User: The target is small ribosomal subunit protein uS11, from Bacteria candidate phyla.

Target sequence: MQRLISPRLYITASYNNTSVTLTDSKGNVIAWCTSGSLGFKGPKKATPFAASKVVETLLEKIGGIELDSVSVFVQGVGSGRDSALRAFASKGIDIRSLHDITPIPHNGCRPRKARRV

Starting minibinder: QNYSFLLESDEHLIYVRVIKNGEIRVLTLRPRLGEMIFDGEKIEQKGEGDIPKKDTIELLKKLYEARKDKKKIEKVIKEFMKKYNLKLVKEHEN

This is the structural model for those sequences.
């Protein structure tokens, strides 16, 4: 029996793909899955259904490895992110923490400076 | 014993983690990511979430006081679910 203590789950969602990667506490990749690797094409790669299948396939790939106190790291926005999170959370695996690692522009000031509506 | 609850409505997906001898953590997973943590002394927040902050703080404090009694935890969770029309998707005990 294998058990991972404090593993990390990375969910990256974009409008054209959903990617999920599982690492150990040191960041070494244990398994990964993307909607593209499952054969979804075009806009369907970012759908809720594709995202759920990505998470399910990842968990199948790790077989009987027990995940304890998973830290979840999320990058991006959209329904694929939401569906991957729900699919993972619904498996009864303990989620220790949630981190939004979506990059933020350093200046922070983009087209909004002149905008009024 | 540690407990977690995945709660869902049309608008929200919320994950609640109760650690018997530690902290209470409420994660908003949809629509906007948020995290609020109470360790018995201070409350920390990351992100905004979409549940009113006042109600989330109340939930955290009630769960902290109830953390050693599963029946009390369940009562607090059920009251919160009723207020926000949430359904229990998954309960886990570890």
């Amino acid at each position: 029996m294998q058990r991972l203590i404090s593993p990390r789950l990375y969910i990256t969602a974009s409008y054209n793909n959903t990617s999920v990667t599982l690492t150990d506490s040191k960041g070494n990749v244990i398994a990964w899955c993307t909607s593209g690797s499952l054969g979804f094409k075009g806009p369907k790669k970012a759908t809720p259904f594709a995202a759920s299948k990505v998470v399910e396939t990842l968990l199948e790939k790790i077989g009987g490895i027990e995940l304890d106190s998973v830290s979840v790291f999320v990058q991006g926005v959209g329904s694929g992110r939401d569906s991957a999170l729900r699919a993972f959370a619904s498996k009864g695996i303990d989620i220790r923490s949630l981190h939004d690692i979506t990059p933020i522009p350093h200046n922070g000031c983009r087209p909004r400076k002149a905008r009024r509506v | 014993q540690n407990y977690s609850f995945l709660l869902e409505s049309d608008e929200h997906l919320i994950y609640v983690r109760v650690i018997k001898n530690g902290e209470i953590r409420v994660l908003t997973l949809r629509p906007r990511l948020g995290e609020m943590i109470f360790d018995g002394e201070k409350i920390e927040q990351k992100g905004e979430g979409d549940i009113p902050k006042k109600d989330t703080i109340e939930l955290l404090k009630k769960l902290y006081e109830a953390r050693k009694d599963k029946k009390k935890i369940e009562k607090v969770i059920k009251e919160f679910m009723k207020k926000y029309n949430l359904k229990l998707v998954k309960e886990h005990e570890n």

Model: All structures and effects on binding discussed here are inferred by computation, not measured.

User: What does K46E do to the binder?

Model: Binder Lys46, on strand 5, only grazes target His99. The substitution is expected to reduce affinity sharply. The mutant has no reliably modelled binding mode, and so faint a contact does not explain so large a loss. The starting design remains the template.

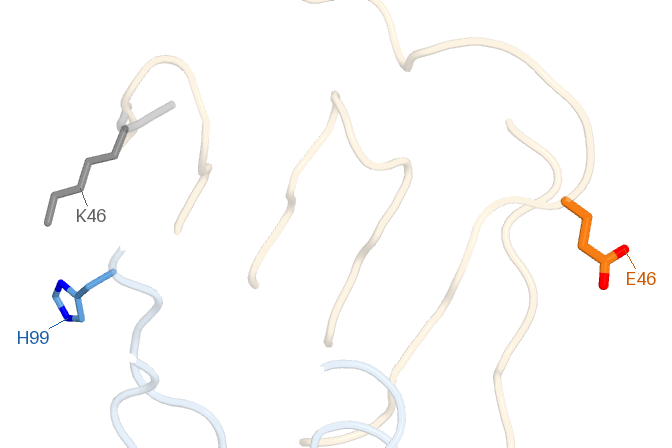
K46E beside target His99, overlaid on the template's pose, with the old side chain gray, the new one orange and the target residue blue. The close-ups each come from a single predicted structure, whose polar contacts are dashed; only those that persist from model to model count as bonds in the text.

User: What about E8M, on strand 1?

Model: Binder Glu8 lies against target Arg86, a helix residue, and forms a salt bridge with it. Methionine is expected to reduce affinity greatly, and the mutant cannot be placed with confidence. A neutral side chain cannot pair with the arginine's charge, which is the likely cause. Glu8 stays.

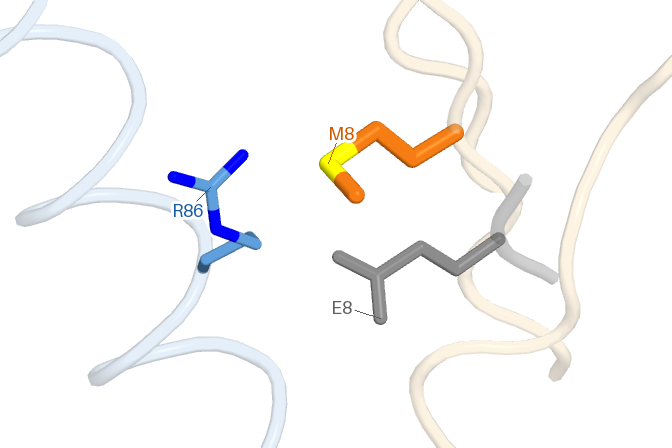
E8M with target Arg86.

User: And R17N, on strand 2?

Model: Binder Arg17 touches target Asp94 and Arg96, making a salt bridge with the aspartate. Predicted affinity is about the same with asparagine. Asn17 hydrogen-bonds to Asp94, and the binder shifts: its Arg25 gains a salt bridge to Asp94, while its Pro31 loses a backbone hydrogen bond to target Arg81. One arginine may be covering for the other. The template is unchanged.

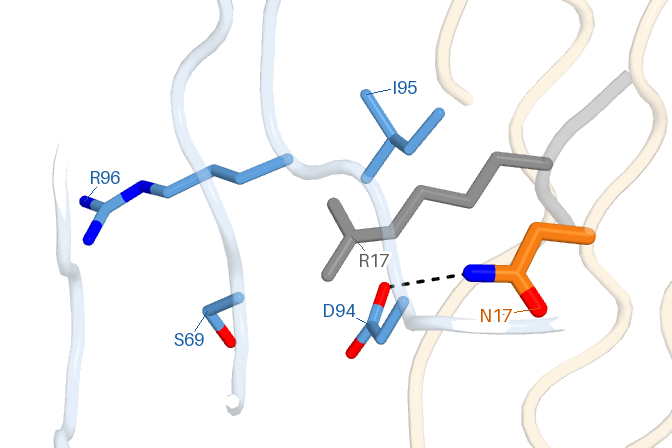
R17N with target Ser69, Asp94, Ile95 and Arg96.

User: How does E35I fare?

Model: Binder Glu35, on strand 4, brushes target Ser97 and Leu98. This mutant is expected to enhance affinity and becomes the template. Ile35 itself only skims target Arg96 and Ser97. Elsewhere, binder Tyr15 gains contact with target Ala89, and binder Arg25 pairs with target Asp94 while moving its hydrogen bond from the backbone of Arg96 to that of Ile95. Isoleucine is a β-branched residue that suits strands, so it may help by steadying the binder's sheet.

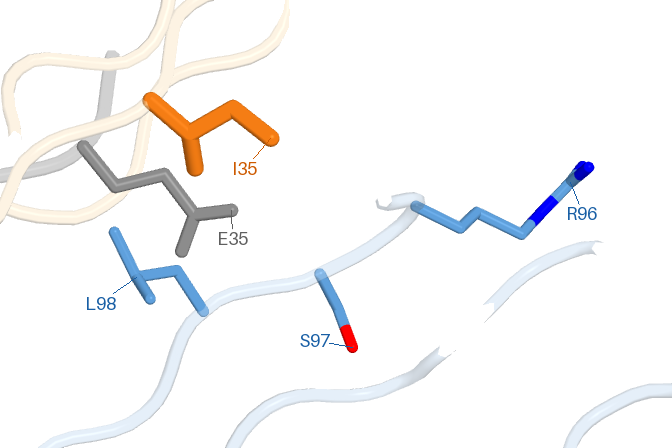
E35I with target Arg96, Ser97 and Leu98.

User: What happens with E8W?

Model: In the template, binder Glu8 still holds its salt bridge to target Arg86. Tryptophan is expected to reduce affinity by a wide margin, so it is not kept. Aromatic rings can stack on arginine, but this one hardly reaches Arg86. As with methionine, losing the charge pair seems the simplest explanation.

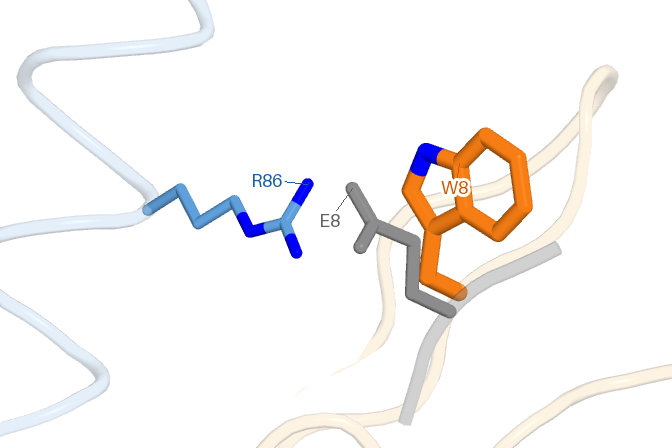
E8W with target Arg86.

User: What about I19E?

Model: Binder Ile19, on strand 2, has no lasting contact with the target. Glutamate here is expected to enhance affinity, and I19E joins E35I in the template. Glu19 sits near target Asp94, a meeting of like charges that would normally be unfavorable, so its own contact does not explain the gain. Binder Tyr15 gives up target Ala89 and gains a hydrogen bond to the backbone of target Ile95, which may contribute.

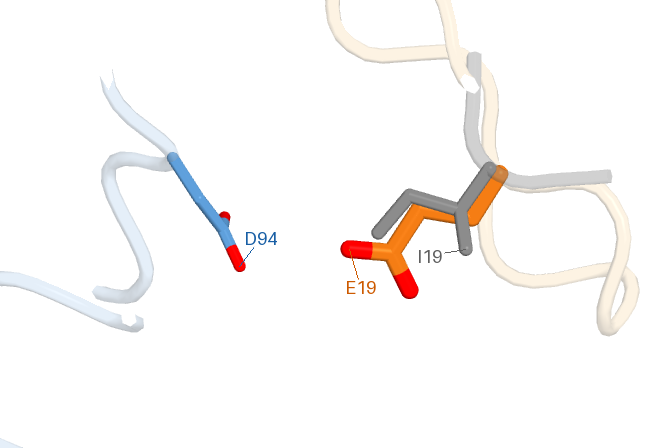
I19E with target Asp94.

User: What does K46E do on this template?

Model: Binder Lys46 again makes only glancing contact with target His99. This time affinity is expected to stay about level, and the substitution is not adopted. Glu46 hydrogen-bonds to His99 without evident benefit. The contrast with the same substitution in the starting design suggests that its effect depends on the rest of the binder.

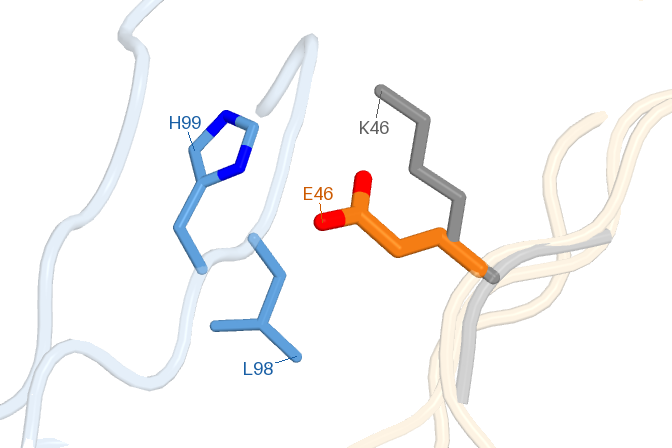
K46E with target Leu98 and His99.

User: How about R17S+L29Q+L33A+K90L?

Model: Binder Arg17 pairs with target Asp94, and binder Lys90, on strand 6, rests on target Ser90. In a binder loop, Leu29 touches target Leu98, and Leu33 lies against target Val74, Leu98 and Asp100. The combination is expected to reduce affinity severely and is dropped. No dependable binding mode emerges. Replacing the loop leucines with a polar residue and a small one plausibly removes hydrophobic packing, though no substitution can be singled out.

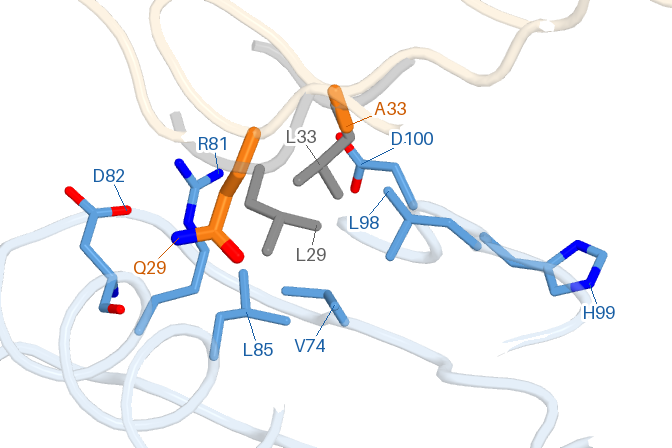
L29Q+L33A overlaid on the template's pose, with target residues including Val74, Leu85, Leu98 and Asp100.

User: And H12Y?

Model: Binder His12 sits in a loop and makes no persistent contact with the target. Little change in affinity is expected. Tyr12 does not engage the target either, which probably explains why the swap matters so little. The template keeps histidine.

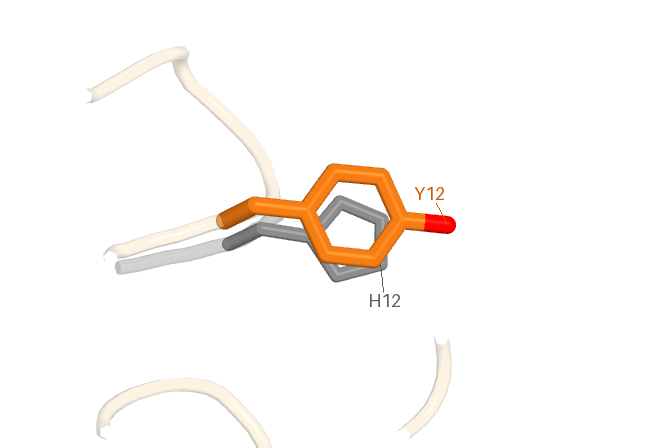
H12Y, with no target residue near enough to be drawn.

User: What is predicted for L27I+T56L+E79K+H92K?

Model: Binder Leu27, on strand 3, contacts target Ile95 and Leu98, while Thr56 and Glu79, in the binder's helices, have no regular target partners. Binder His92, on strand 6, hydrogen-bonds to the backbone of target Ser90 and touches Lys91 and Gly92. Together the substitutions are expected to reduce affinity, and none is kept. Ile27 preserves the leucine's contacts, but Lys92 retains only Gly92, and binder Pro31 loses its backbone bond to target Arg81. The lost hydrogen bonds may be responsible, although the individual effects cannot be separated.

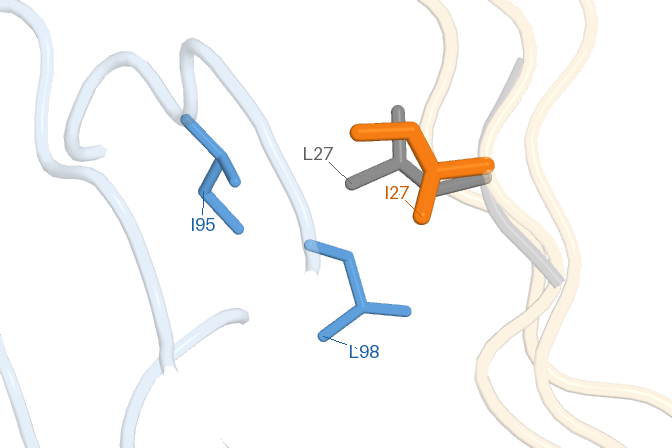
L27I with target Ile95 and Leu98.

User: What about K46L?

Model: This replaces the binder lysine that lightly touches target His99. Leucine is expected to reduce affinity, so the template stands. Leu46 has no stable contact with the target. The contacts say little about why, since there was hardly an interaction to lose.

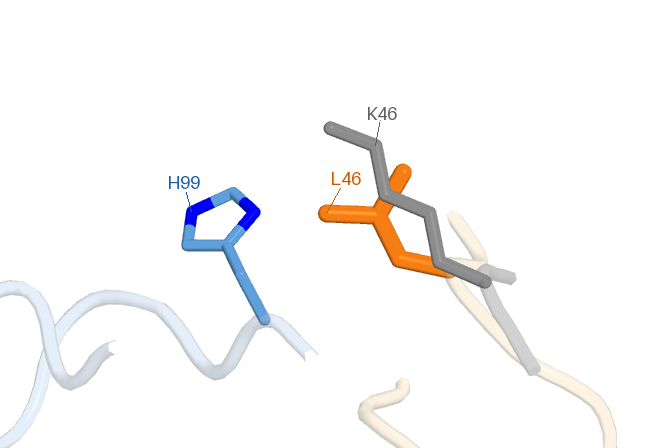
K46L with target His99.

User: How does H92I fare?

Model: Binder His92 meets the target where a helix ends, bonding to the Ser90 backbone and lying against Lys91 and Gly92. The substitution is expected to reduce affinity and is left out. Ile92 touches only Gly92, and its side chain cannot form hydrogen bonds. Lysine here loses the same contacts, suggesting that histidine's shape and polar ring both suit the site.

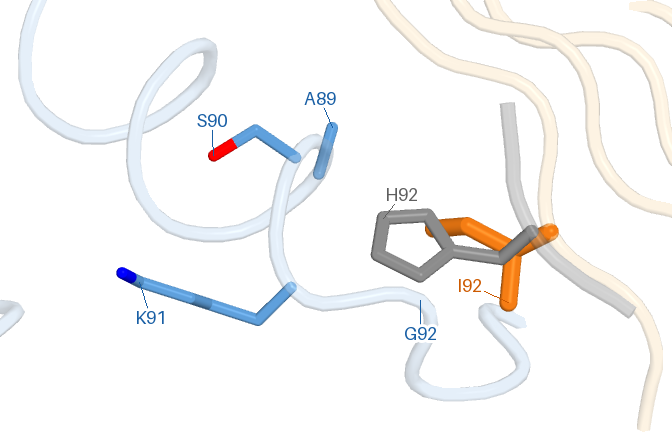
H92I with target Ala89, Ser90, Lys91 and Gly92.

User: What happens with L6F+E8F+R30N+L33F?

Model: Along the target helix, binder Leu6 touches Ala89 and Ser90, binder Glu8 pairs with Arg86, and binder Arg30 contacts Asp82. Binder Leu33 meets target Val74, Leu98 and Asp100. This mutant is expected to reduce affinity drastically and is discarded. Its position on the target is uncertain. Losing Glu8 could be enough, judging from the single substitutions there, and the bulky rings may also crowd the interface.

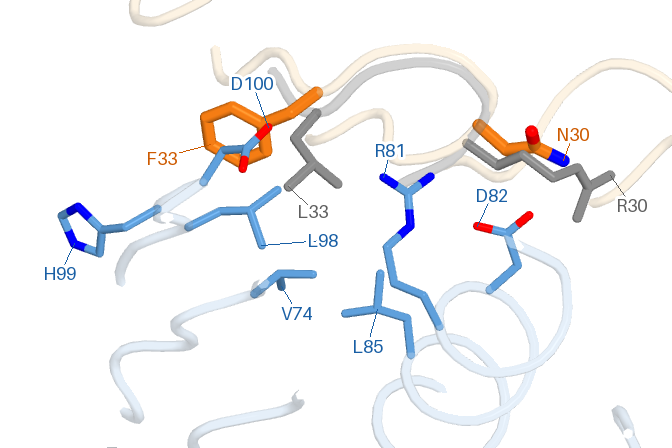
R30N+L33F overlaid on the template's pose, with target residues including Val74, Arg81, Asp82, Leu98 and Asp100.

User: And T28N+P31G+K46E+E48K?

Model: Binder Thr28 and Lys46 graze target Leu98 and His99, respectively. Binder Pro31 makes a backbone hydrogen bond to target Arg81, and binder Glu48, in a loop, has no lasting contact. The set is expected to enhance affinity, and all four substitutions enter the template.

Asn28, Gly31 and Lys48 behave much like their predecessors, while Glu46 both hydrogen-bonds to His99 and lies against it. Binder Arg30 gains a salt bridge with target Asp82, and binder Ile35 settles against target Ser97. On the other hand, binder Leu33 leaves target Leu98, and binder Glu8 nears the like charge of Asp82. Glycine may let the loop adjust, but the gain belongs to the whole set, and K46E alone shows no benefit.

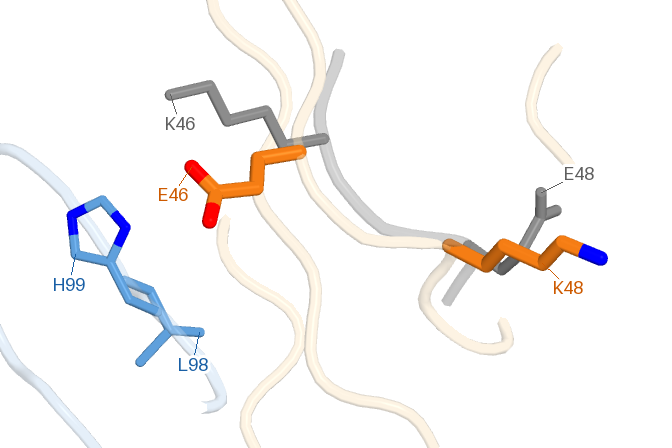
K46E+E48K with target Leu98 and His99.

User: What about Y15W+R25E+L33D+I35S?

Model: Binder Tyr15 hydrogen-bonds to the backbone of target Ile93 and Ile95. Binder Arg25 pairs with target Asp94, bonds to the Ile95 backbone and touches Arg96. Binder Leu33 contacts target Val74, Arg81 and Asp100, and binder Ile35 rests on target Ser97. These substitutions are expected to reduce affinity steeply and are not retained. No convincing complex is modelled. Acids at positions 25 and 33 would face target aspartates, so repulsion is one plausible cause among several.

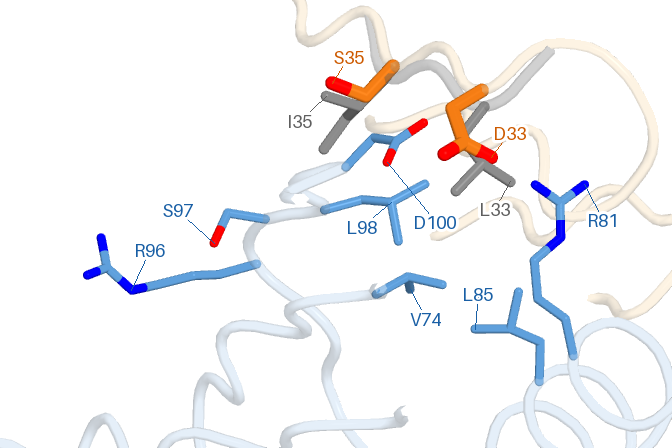
L33D+I35S overlaid on the template's pose, with target residues including Val74, Arg81, Ser97 and Asp100.

User: How does R25K+L27S+L29Y+V89M compare with the template?

Model: Binder Arg25 engages target Asp94, Ile95 and Arg96. Binder Leu27 touches target Ile95, binder Leu29 covers target Leu85 and Leu98, and binder Val89 just reaches target Arg86. The mutant is expected to reduce affinity greatly, leaving the template as it is.

Lys25 makes neither the salt bridge nor the backbone bond, Ser27 loses Ile95, and Met89 has no consistent contact, though Tyr29 keeps both target leucines. Binder Leu6 and Ile35 also lose contact with target Ala89 and Ser97, respectively. Arginine can donate hydrogen bonds over a broader span than lysine, and serine offers little hydrophobic surface, so either change might contribute.

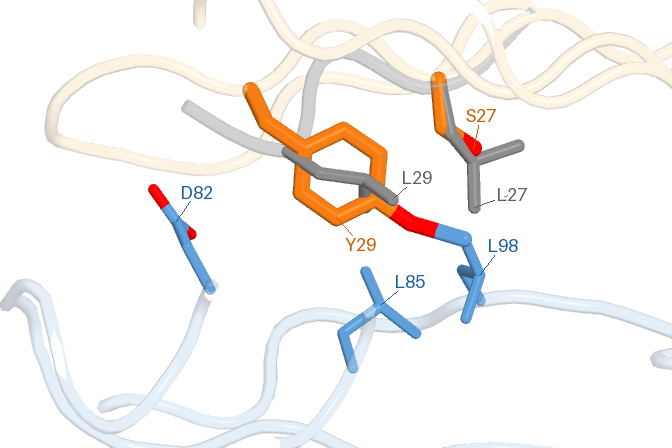
L27S+L29Y with target Asp82, Leu85 and Leu98, the template overlaid on the mutant's pose.

User: What does L6F+E8D+L29P+E46D do?

Model: Binder Leu6 lies against target Ala89 and Ser90, and binder Leu29 against target Leu85 and Leu98. The binder's Glu8 and Glu46 reach target Arg86 and His99, respectively. Changing all four is expected to reduce affinity sharply, and the mutant is set aside. It has no trustworthy placement. Aspartate keeps the charge but may be too short, proline may distort the loop, and phenylalanine may be too large; which matters most is unresolved.

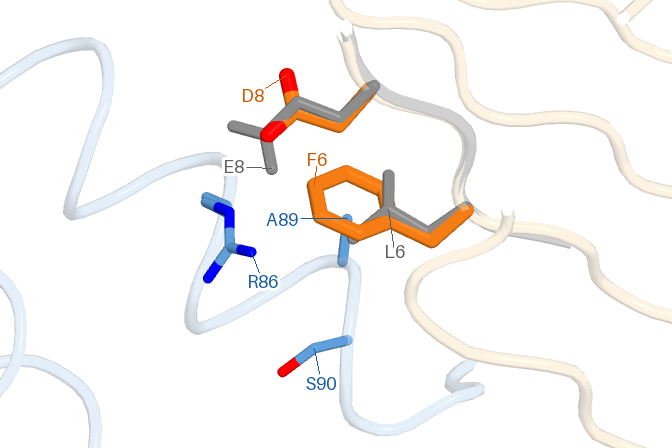
L6F+E8D overlaid on the template's pose, with target Arg86, Ala89 and Ser90.

User: What about H12Y on the present template?

Model: Binder His12 still lacks a regular partner on the target. Predicted affinity is again essentially unchanged, and histidine stays. Tyr12 finds no partner either, consistent with a position outside the interface.

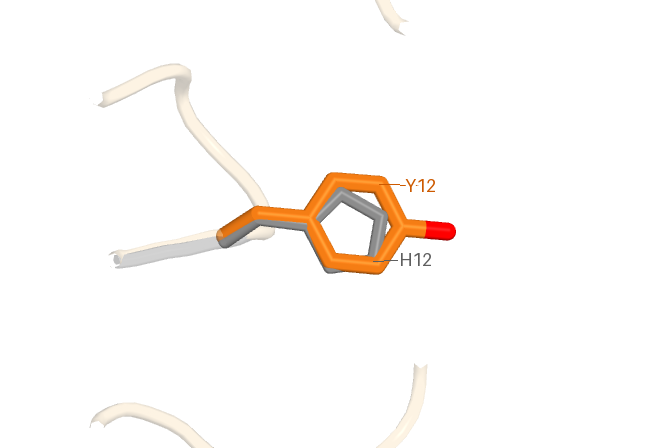
H12Y, with no target residue close enough to show.

User: And K90L alone?

Model: Binder Lys90 rests against target Ser90. Leucine is expected to leave affinity about the same and is not adopted. Leu90 keeps that contact, so the charge seems dispensable. Elsewhere, binder His92 loses target Lys91, and binder Glu8 moves away from target Asp82. This suggests that the large predicted loss with R17S+L29Q+L33A+K90L involves the other substitutions.

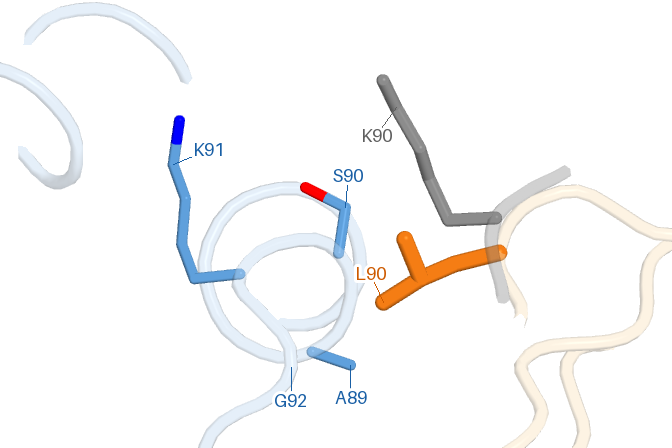
K90L with target Ala89, Ser90, Lys91 and Gly92.

User: Which design is best overall, and what does this target want from a binder?

Model: The best carries I19E+T28N+P31G+E35I+K46E+E48K. Together these are expected to enhance affinity greatly over the starting design, and the interface is modelled with confidence.

Final sequence: QNYSFLLESDEHLIYVRVEKNGEIRVLNLRGRLGIMIFDGEKIEQEGKGDIPKKDTIELLKKLYEARKDKKKIEKVIKEFMKKYNLKLVKEHEN

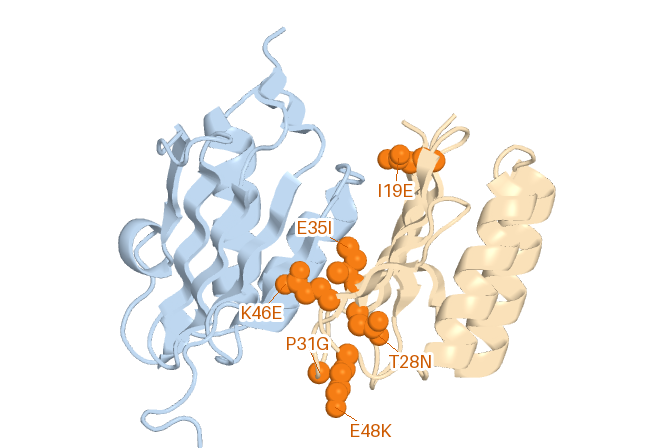
The whole final complex, with the target pale blue, the binder pale orange and side chains that differ from the start as orange spheres.

Along the target helix, the predictions favor complementary charges: binder Glu8 for target Arg86, the best-supported requirement, and binder Arg30 for target Asp82. Binder Leu6 and Leu13 add nonpolar contact there, and binder His92 supplies a hydrogen-bonding ring at the helix's end. The target loop that follows is held by hydrogen-bond donors and positive charges, with binder Tyr15 and Arg25 bonding to its backbone and binder Arg17 and Arg25 pairing with its Asp94.

Binder Leu27, Leu29 and Leu33 cover the target's hydrophobic Ile95, Leu85, Leu98 and Val74, though the evidence for them comes only from combined substitutions. At the margins, the predictions favor binder Ile35 and Glu19, perhaps indirectly, and binder Glu46 against target His99 only alongside its companion substitutions. Binder positions 12 and 90 tolerate tyrosine and leucine, respectively, and position 17 tolerates asparagine in the starting design.

The predictions disfavor hydrophobic replacements for binder Glu8 or His92, leucine at position 46, and combinations that remove Arg25 or put small, polar or charged residues in place of the interface leucines.